The surface this binder covered on Moorella GrpE was helical and largely hydrophobic, with leucines, valines and small residues alongside a scattering of polar and charged side chains. The binder was a helical minibinder of 63 residues. All structures and binding changes described here were computed by a model that assessed predicted interfaces, and none was measured.

Target sequence: MKDEMTCPEPGPGAAAPETTGAGTTGDEPVPAKGGAGPEQAEAMDAAGEIVNLTEEINSLRAEVENKTAALAELQQRYLRLQADFDNYRKRTRREQEELTRMAAARLITSLLPVLDNLERALAAVTDNKAEGLATGVEMTLRQLKEILEQEGLTPIAALGQPFNPELHEAVAREETENPEQANMVVAEFRRGYTLKGKLLRPAMVKVAVAGATVKENGQEVDKDE

Starting binder: MRIIEMQRALAKMISPLPPEDQAEIYRFMAESLRESGRDDDDTRELLRFFERMIEILEEKIAS

Predicted structure:
């Protein structure tokens, strides 16, 4: 029962020794002597060679498996890096486009006072005898508007439109008794603009307001909405 | 759009007019920028450009 020699695996580990399961028994040919008959010697050589080749095959299979796993890991890292680079490129391109838009927006915003004052000058009817210089001013305003329109500047529609707080800034109010006129823009004090669909400056407007909610008892009911 | 491109476009647009009319339009634009009260870099650079054009045109008119 405490026979360690029944553990062959340790035998080789106990390679130590002559004691490793040596038995001169078994067959008559006593191959333990090493002078075994040729057929036993050949069988031992063939069996040993099969074991060695099997171990070599298993070792090579493990190596192939390890290299295949390493290749798969490297491919996975490459794909991830490629995706990260793509995302970086897309983000960088968007950031560059936004910076370009912001620079144009600032420049065009600086010109809006010029537009406002050219329009005001043309609207001021100086008795009609404004043919000479007024014609030059009108041509300049028209051409400037064309240049800015090509860059994407678009005036905000205000007069006669429903008030839109995303595009209009109400700076004055006027009461109306006509329910269809409530919340309508009735005057424009300064033109607003969008640049390529984004707000650059809101239109400053006067809005009609219904006075209906004040009539429960006719005092100054402050609008609570 | 860069401010240099805008300056060139303005100059090209105005250049067919007589020098006296050019100067008056540049004065009007410069005054509009001053009245705006804006003090950013683009406004100052545009104002400098308009003032320079006025100087050049006044020299032409005086000769």
């Amino acid at each position: 029962m405490k026979d360690e020699m029944t553990c062959p695996e340790p035998g080789p580990g106990a390679a130590a020794p002559e004691t490793t399961g040596a038995g001169t028994t078994g067959d008559e040919p006593v191959p333990a002597k090493g002078g075994a008959g040729p057929e036993q010697a050949e069988a031992m050589d063939a069996a040993g060679e099969i074991v060695n080749l099997t171990e070599e095959i298993n070792s090579l299979r493990a190596e192939v498996e390890n290299k295949t796993a390493a290749l798969a890991e490297l491919q996975q890292r490459y794909l991830r890096l490629q995706a990260d680079f793509d995302n970086y490129r897309k983000r960088t391109r968007r950031e560059q486009e936004e910076l370009t838009r912001m620079a144009a927006a600032r420049l065009i915003t600086s010109l809006l006072p010029v537009l406002d004052n050219l329009e005001r000058a043309l609207a001021a009817v100086t008795d009609n005898k404004a043919e000479g210089l007024a014609t030059g001013v009108e041509m300049t305003l028209r051409q400037l508007k064309e240049i800015l329109e090509q860059e994407g500047l678009t005036p905000i529609a205000a007069l006669g439109q429903p008030f839109n707080p995303e595009l209009h800034e109400a700076v004055a109010r006027e009461e109306t008794e006509n329910p269809e006129q409530a919340n309508m823009v009735v005057a424009e004090f300064r033109r607003g603009y969008t640049l390529k669909g984004k707000l650059l400056r809101p239109a400053m407007v006067k809005v009609a307001v219904a006075g209906a909610t004040v009539k429960e008892n006719g005092q100054e009911v402050d609008k609570d909405e | 759009m860069r401010i240099i491109e805008m300056q060139r476009a303005l100059a090209k647009m105005i250049s067919p007019l007589p020098p006296e009319d050019q100067a008056e339009i540049y004065r009007f634009m410069a005054e509009s920028l001053r009245e705006s009260g804006r003090d950013d870099d683009d406004t100052r650079e545009l104002l400098r450009f308009f003032e320079r054009m006025i100087e050049i045109l006044e020299e032409k008119i005086a000769s």

Each mutant carried one replacement in the binder and was compared with the running best. At first that was the starting design, which could not be placed on the target with confidence.

## Mutant 1: Met29 to Val

Met29, in the binder's second helix, had no reliable contacts to begin with. With Val there, predicted binding was reduced. The placement stayed uncertain, but Val is shorter and less suited to a helix, and either property may have mattered.

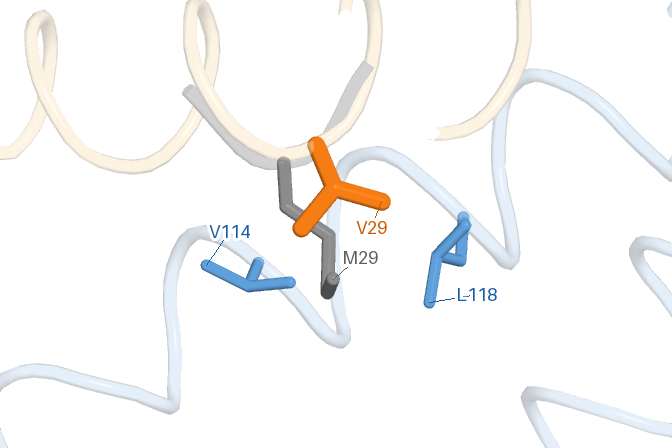
Met29 to Val, with the old side chain in gray, the new one in orange, and target residues Val114 and Leu118 in blue. Each close-up shows one of several predicted models, with close polar atoms joined by dashes; only those that persist from model to model count as bonds in the text.

## Mutant 2: Asp40 to Pro

Pro replaced Asp40, a loop residue with unknown partners just before the third helix. This was predicted to be deleterious. No dependable interface emerged, though Pro might have restricted the loop awkwardly.

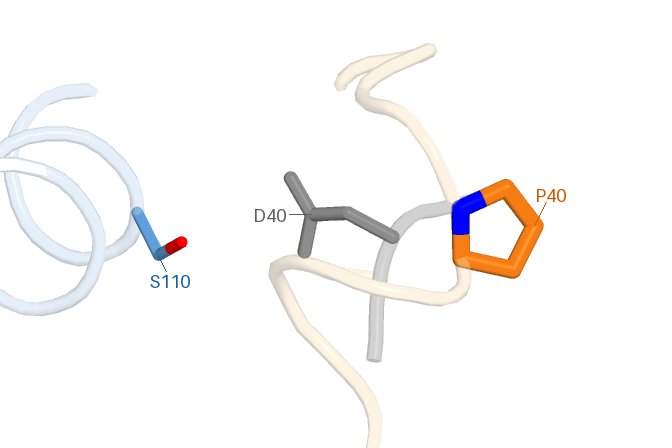
Asp40 to Pro, shown with the target's Ser110.

## Mutant 3: Arg38 to Trp

In the same loop, Arg38, also without assignable contacts, became a bulky aromatic Trp. The mutant was a poorer predicted binder. Its position on GrpE was unresolved, so contacts could not explain the loss.

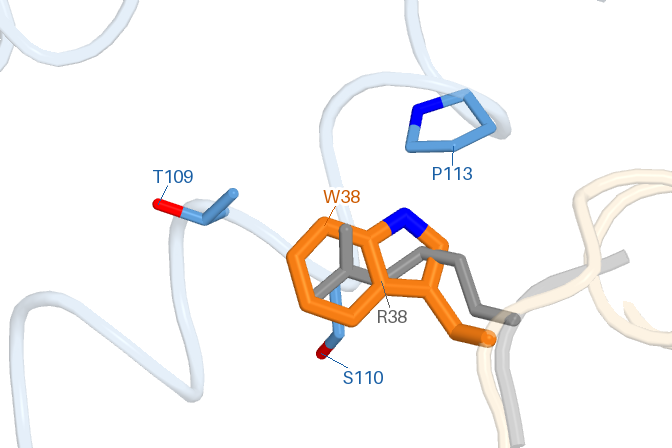
Arg38 to Trp, with target residues Thr109, Ser110 and Pro113.

## Mutant 4: Leu46 to Val

Leu46 of the third helix, whose partners were uncertain, was shortened to Val. Predicted binding was reduced. Without a trustworthy complex, the loss of hydrophobic reach was only a possible cause.

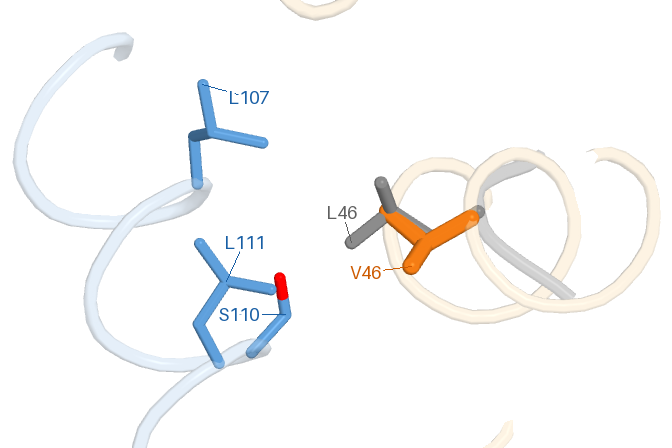
Leu46 to Val, with the target's Leu107, Ser110 and Leu111.

## Mutant 5: Ser32 to Glu

Ser32 in the second helix had no established contacts and was exchanged for a longer, negatively charged Glu. The replacement was predicted to be deleterious. The docking remained doubtful, but there may have been too little room for Glu.

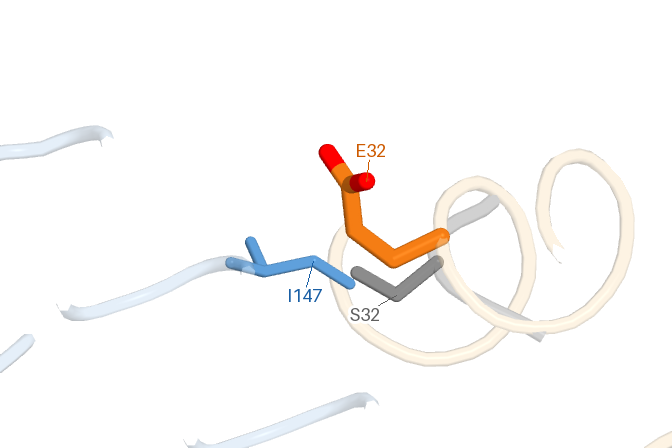
Ser32 to Glu, with the old binder overlaid on the new pose and the target's Ile147 drawn.

## Mutant 6: Ile25 to Val

Ile25, another second-helix residue with undefined partners, lost one carbon on becoming Val. The result was a poorer predicted binder. Less hydrophobic surface was a plausible reason, although no reliable placement supported it.

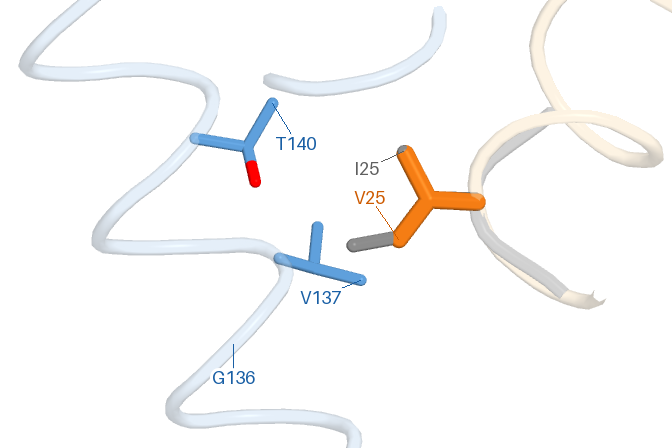
Ile25 to Val, with target residues Gly136, Val137 and Thr140.

## Mutant 7: Arg38 to Ile

Loop residue Arg38, its contacts still unknown, was changed to Ile. Predicted binding was reduced, and the complex stayed ill defined. Together with the Trp result, this suggested that the loop preferred a charged or polar side chain to a hydrophobic one.

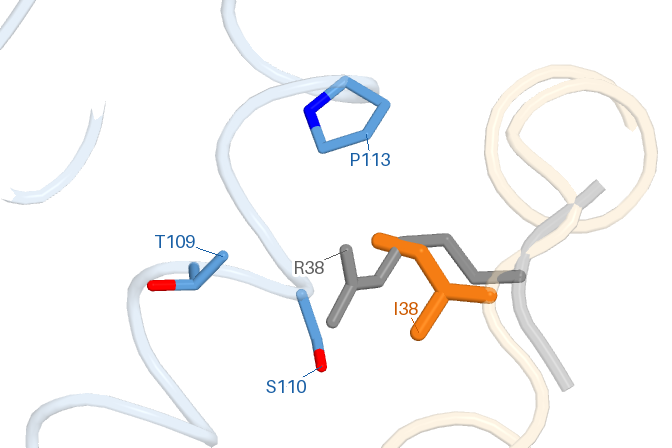
Arg38 to Ile, with the target's Thr109, Ser110 and Pro113.

## Mutant 8: Leu33 to Phe

Phe took the place of Leu33, which had no assignable partner, late in the second helix. The change was predicted to be deleterious. The ring may have been too bulky, but its surroundings could not be modelled reliably.

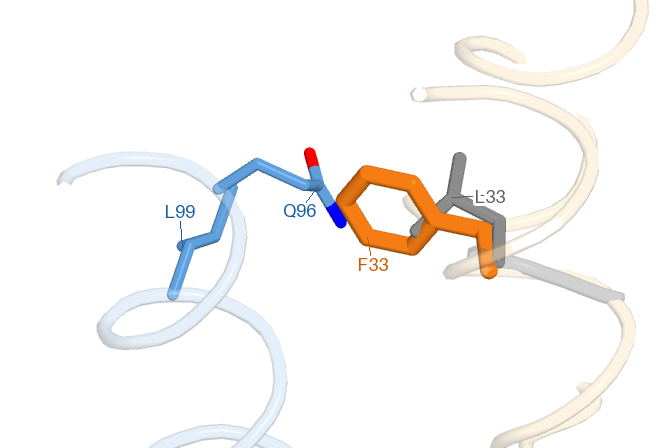
Leu33 to Phe, with the old binder superimposed on the new pose and target residues Gln96 and Leu99 drawn.

## Mutant 9: Leu33 to Ser

The same Leu33 was next replaced by a small, polar Ser. This mutant was also a poorer predicted binder, with no settled placement. The two results hinted that the position needed a hydrophobic side chain of moderate size.

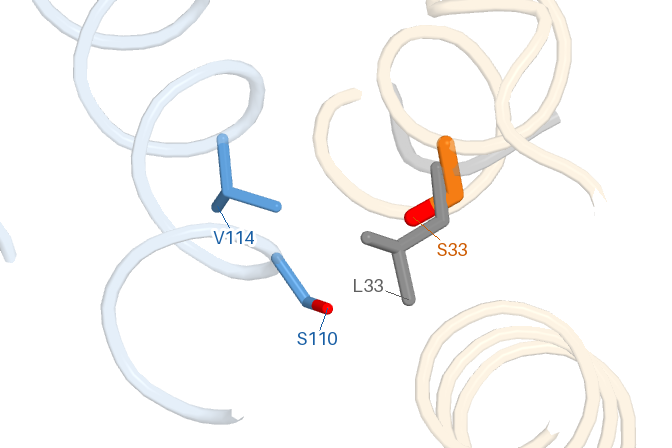
Leu33 to Ser, with the target's Ser110 and Val114.

## Mutant 10: Ser32 to Thr

Ser32, still without known partners in the second helix, gained a methyl group as Thr. Predicted binding was reduced. The interface remained uncertain, but both Glu and Thr are larger than Ser, which was consistent with limited space.

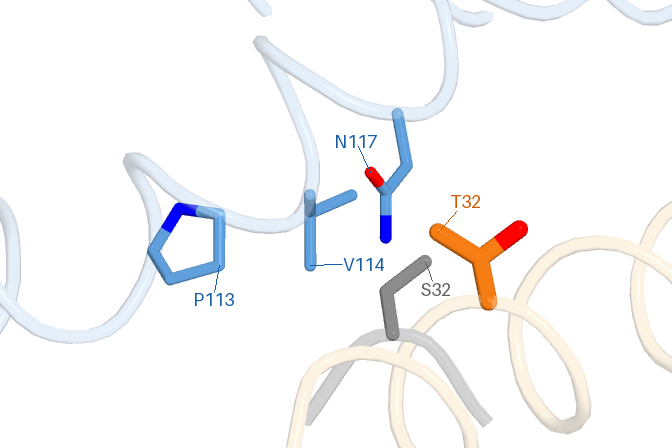
Ser32 to Thr, with target residues Pro113, Val114 and Asn117.

## Mutant 11: Arg2 to Ala

Arg2, just ahead of the first helix and without defined contacts, was trimmed to Ala. The replacement was predicted to be deleterious. No dependable contacts appeared that could account for it.

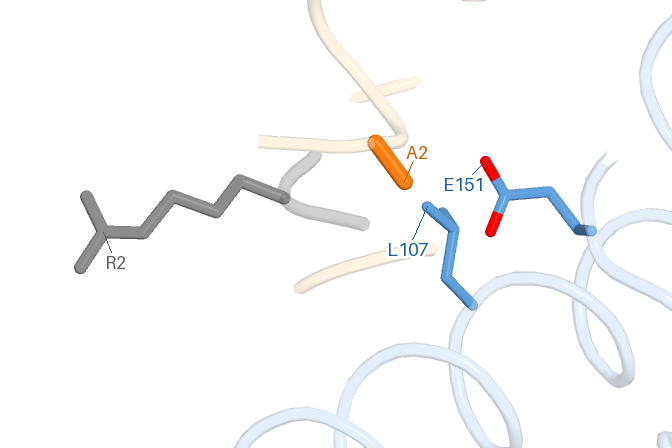
Arg2 to Ala, with the target's Leu107 and Glu151.

## Mutant 12: Phe28 to His

Phe28 in the second helix, its partners unresolved, was swapped for the smaller, more polar ring of His. This gave a poorer predicted binder. The placement was again doubtful, leaving lost hydrophobic surface as a tentative explanation.

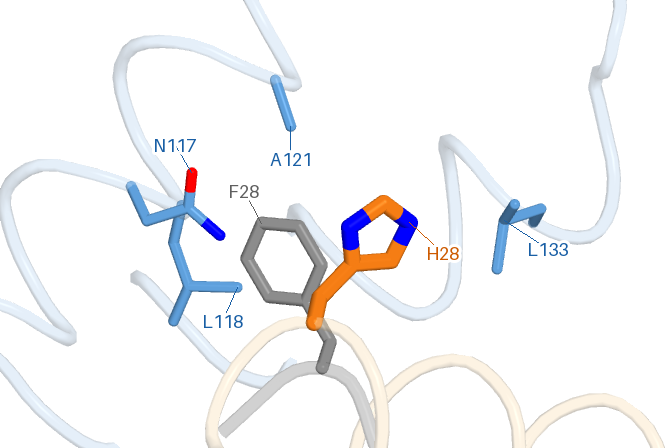
Phe28 to His, with target residues Asn117, Leu118, Ala121 and Leu133.

## Mutant 13: Leu46 to Arg

Leu46 in the third helix, still lacking established contacts, became a long, positively charged Arg. Predicted binding was reduced, and the docking stayed unreliable. Since Val had also lost, both the shape and the hydrophobicity of Leu probably counted.

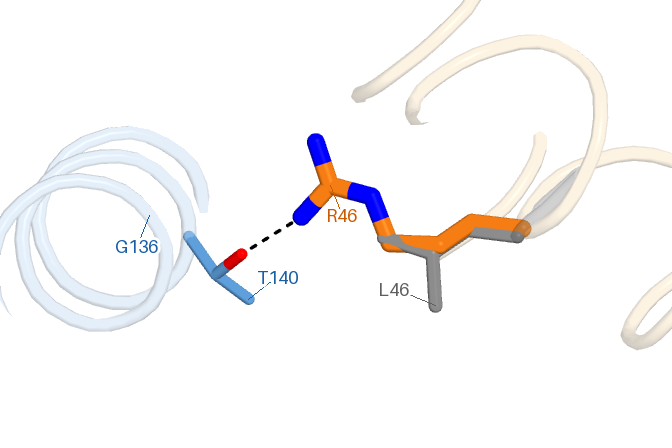
Leu46 to Arg, with the old binder overlaid on the new pose and the target's Gly136 and Thr140 drawn.

## Mutant 14: Arg2 to Thr

Arg2, with no known partner at the binder's N terminus, was replaced by Thr. Predicted binding was greatly improved, and this mutant became the running best.

The binder now had a confident placement, yet Thr2 only grazed the target's Leu107, so direct contact did not explain the gain. Thr often caps the start of a helix by hydrogen bonding to exposed backbone amides, and it may have steadied the first helix that way. This would fit the Ala result, in which removing Arg without supplying a hydroxyl did not help.

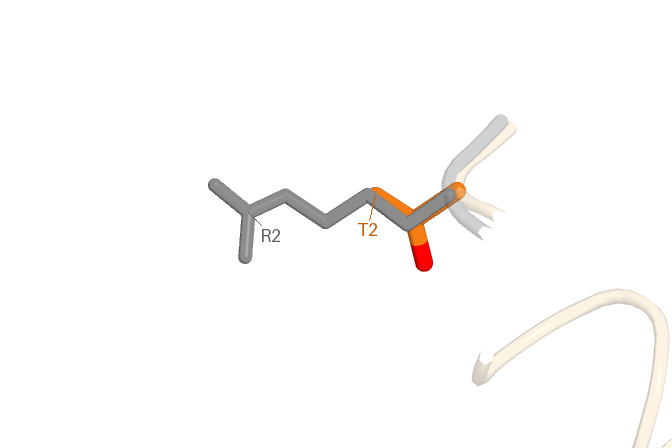
Arg2 to Thr, with no target residue near enough to be drawn.

## Mutant 15: Leu33 to Phe, with Thr2 present

In the new running best, the second helix's Leu33 rested against the target's Val114, and Phe was tried in this setting. Predicted binding was sharply reduced. The binder could no longer be placed with confidence, which suggested that the ring did not fit where Leu had, in line with the earlier Phe mutant.

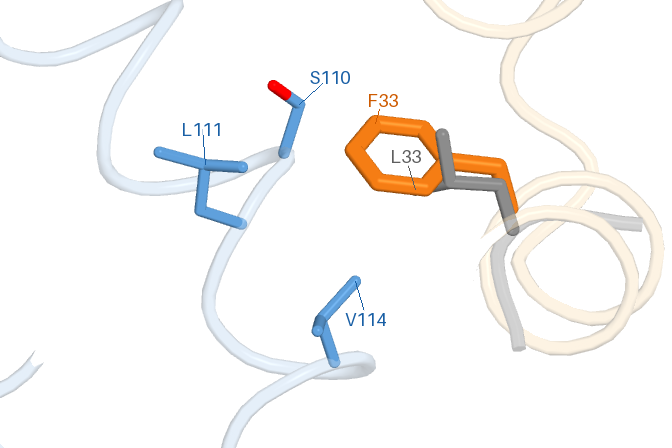
Leu33 to Phe, with target residues Ser110, Leu111 and Val114.

## Mutant 16: Leu17 to Phe

Leu17, in the loop between the first two helices, lay against the target's Gly136 before being changed to Phe. The replacement was predicted to be beneficial and was carried forward with Thr2.

Phe17 kept the Gly136 contact and also reached the target's Met139. A glycine leaves a shallow spot on a helix, and methionine packs well with aromatic rings, so Phe probably covered this patch more fully. Elsewhere, binder Met1 gained contact with target Ile147, while binder Met6 lost target Leu107 and binder Ile25 lost target Thr140.

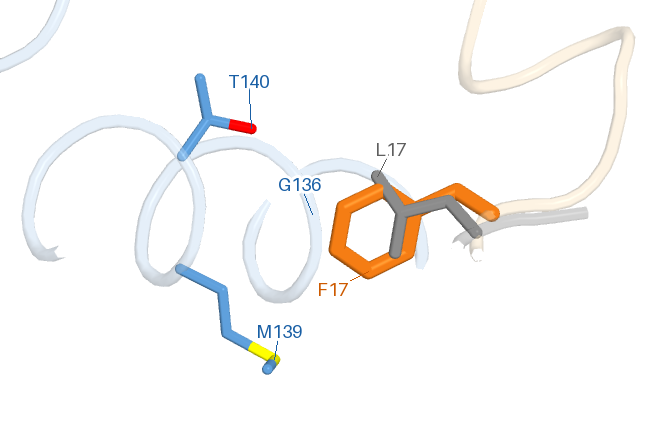
Leu17 to Phe, with the target's Gly136, Met139 and Thr140.

## Mutant 17: Met13 to Leu

Leu replaced Met13, which reached from the first helix to the target's Thr140, Gln143 and Leu144. The mutant was a far poorer predicted binder. Leu13 retained the first two contacts but lost Leu144, suggesting that the longer, flexible Met was needed to reach that hydrophobic partner.

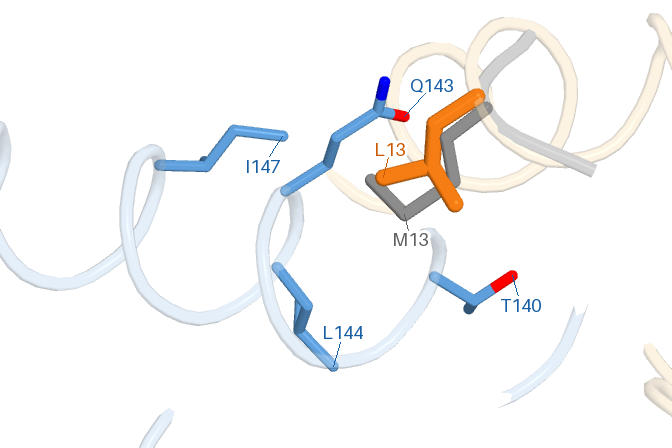
Met13 to Leu, with target residues Thr140, Gln143, Leu144 and Ile147.

## Mutant 18: Ser32 to Gly

Ser32 in the second helix touched the target's Val114 and Asn117 and hydrogen bonded to the latter. Gly removed that side chain altogether. Predicted binding was improved, and the replacement was kept.

Gly32 only brushed the target's Pro113 and Asn117. However, the backbone of binder Phe28 now hydrogen bonded to Asn117, although Phe28 lost its packing against that residue and target Leu118. Binder Ile25 gained target Val137 and recovered Thr140. Despite its usual cost in a helix, Gly may have let the two surfaces settle closer, which would also fit the earlier losses with the larger Glu and Thr.

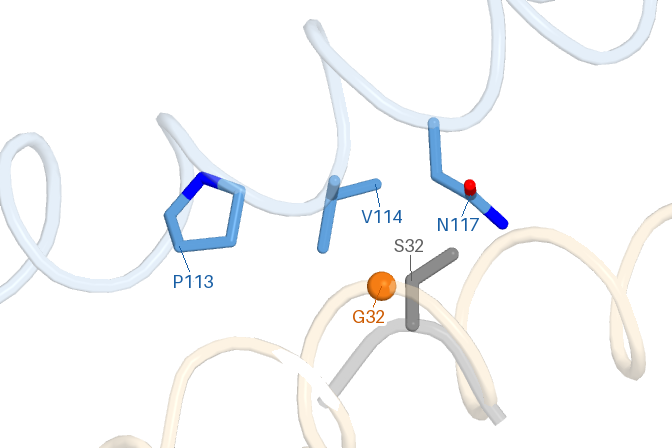
Ser32 to Gly, with the target's Pro113, Val114 and Asn117.

## The overall best and what the target wanted

The best design combined Arg2 to Thr, Leu17 to Phe and Ser32 to Gly. It was a far better predicted binder than the start, with a confidently modelled interface.

Final binder: MTIIEMQRALAKMISPFPPEDQAEIYRFMAEGLRESGRDDDDTRELLRFFERMIEILEEKIAS

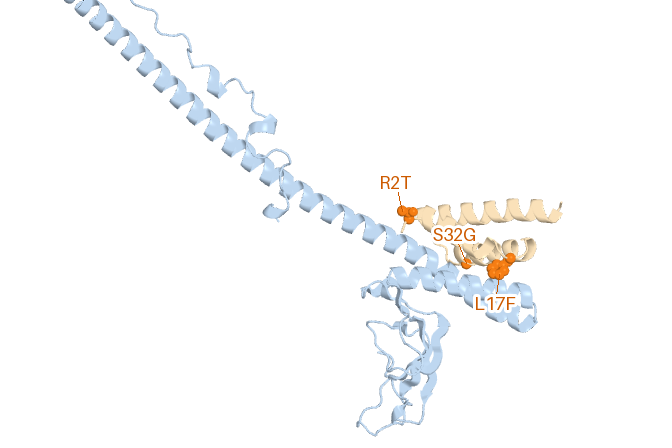
The whole final complex, with the target in pale blue, the binder in pale orange and the side chains that differ from the start as orange spheres.

The predictions favored a broad hydrophobic face. From the binder's first helix, Met6, Leu10 and Met13 converged on target Leu144, and Phe17 in the next loop covered target Gly136 and Met139. In the second helix, Ile25 met target Gly136, Val137 and Thr140, while Phe28 lay against target Ala121, Val125, Leu133 and Val137. Binder Met29 and Leu33 shared target Val114, and binder Leu46 met target Leu111. Binder Glu31 and Glu35 added salt bridges to target Arg120, and binder Asp42 hydrogen bonded to the backbone of target Leu107, though no mutant tested these three acids.

For a similar binder, the predictions favored Thr at position 2, a long flexible Met at 13, an aromatic ring at 17, Gly at 32 and Leu at 33. They argued most strongly against Leu at 13 and Phe at 33. With less structural support, they also disfavored Val at 25, 29 or 46, more polar residues at 28, 33 or 46, larger side chains at 32, hydrophobic ones at 38, Ala at 2 and Pro at 40.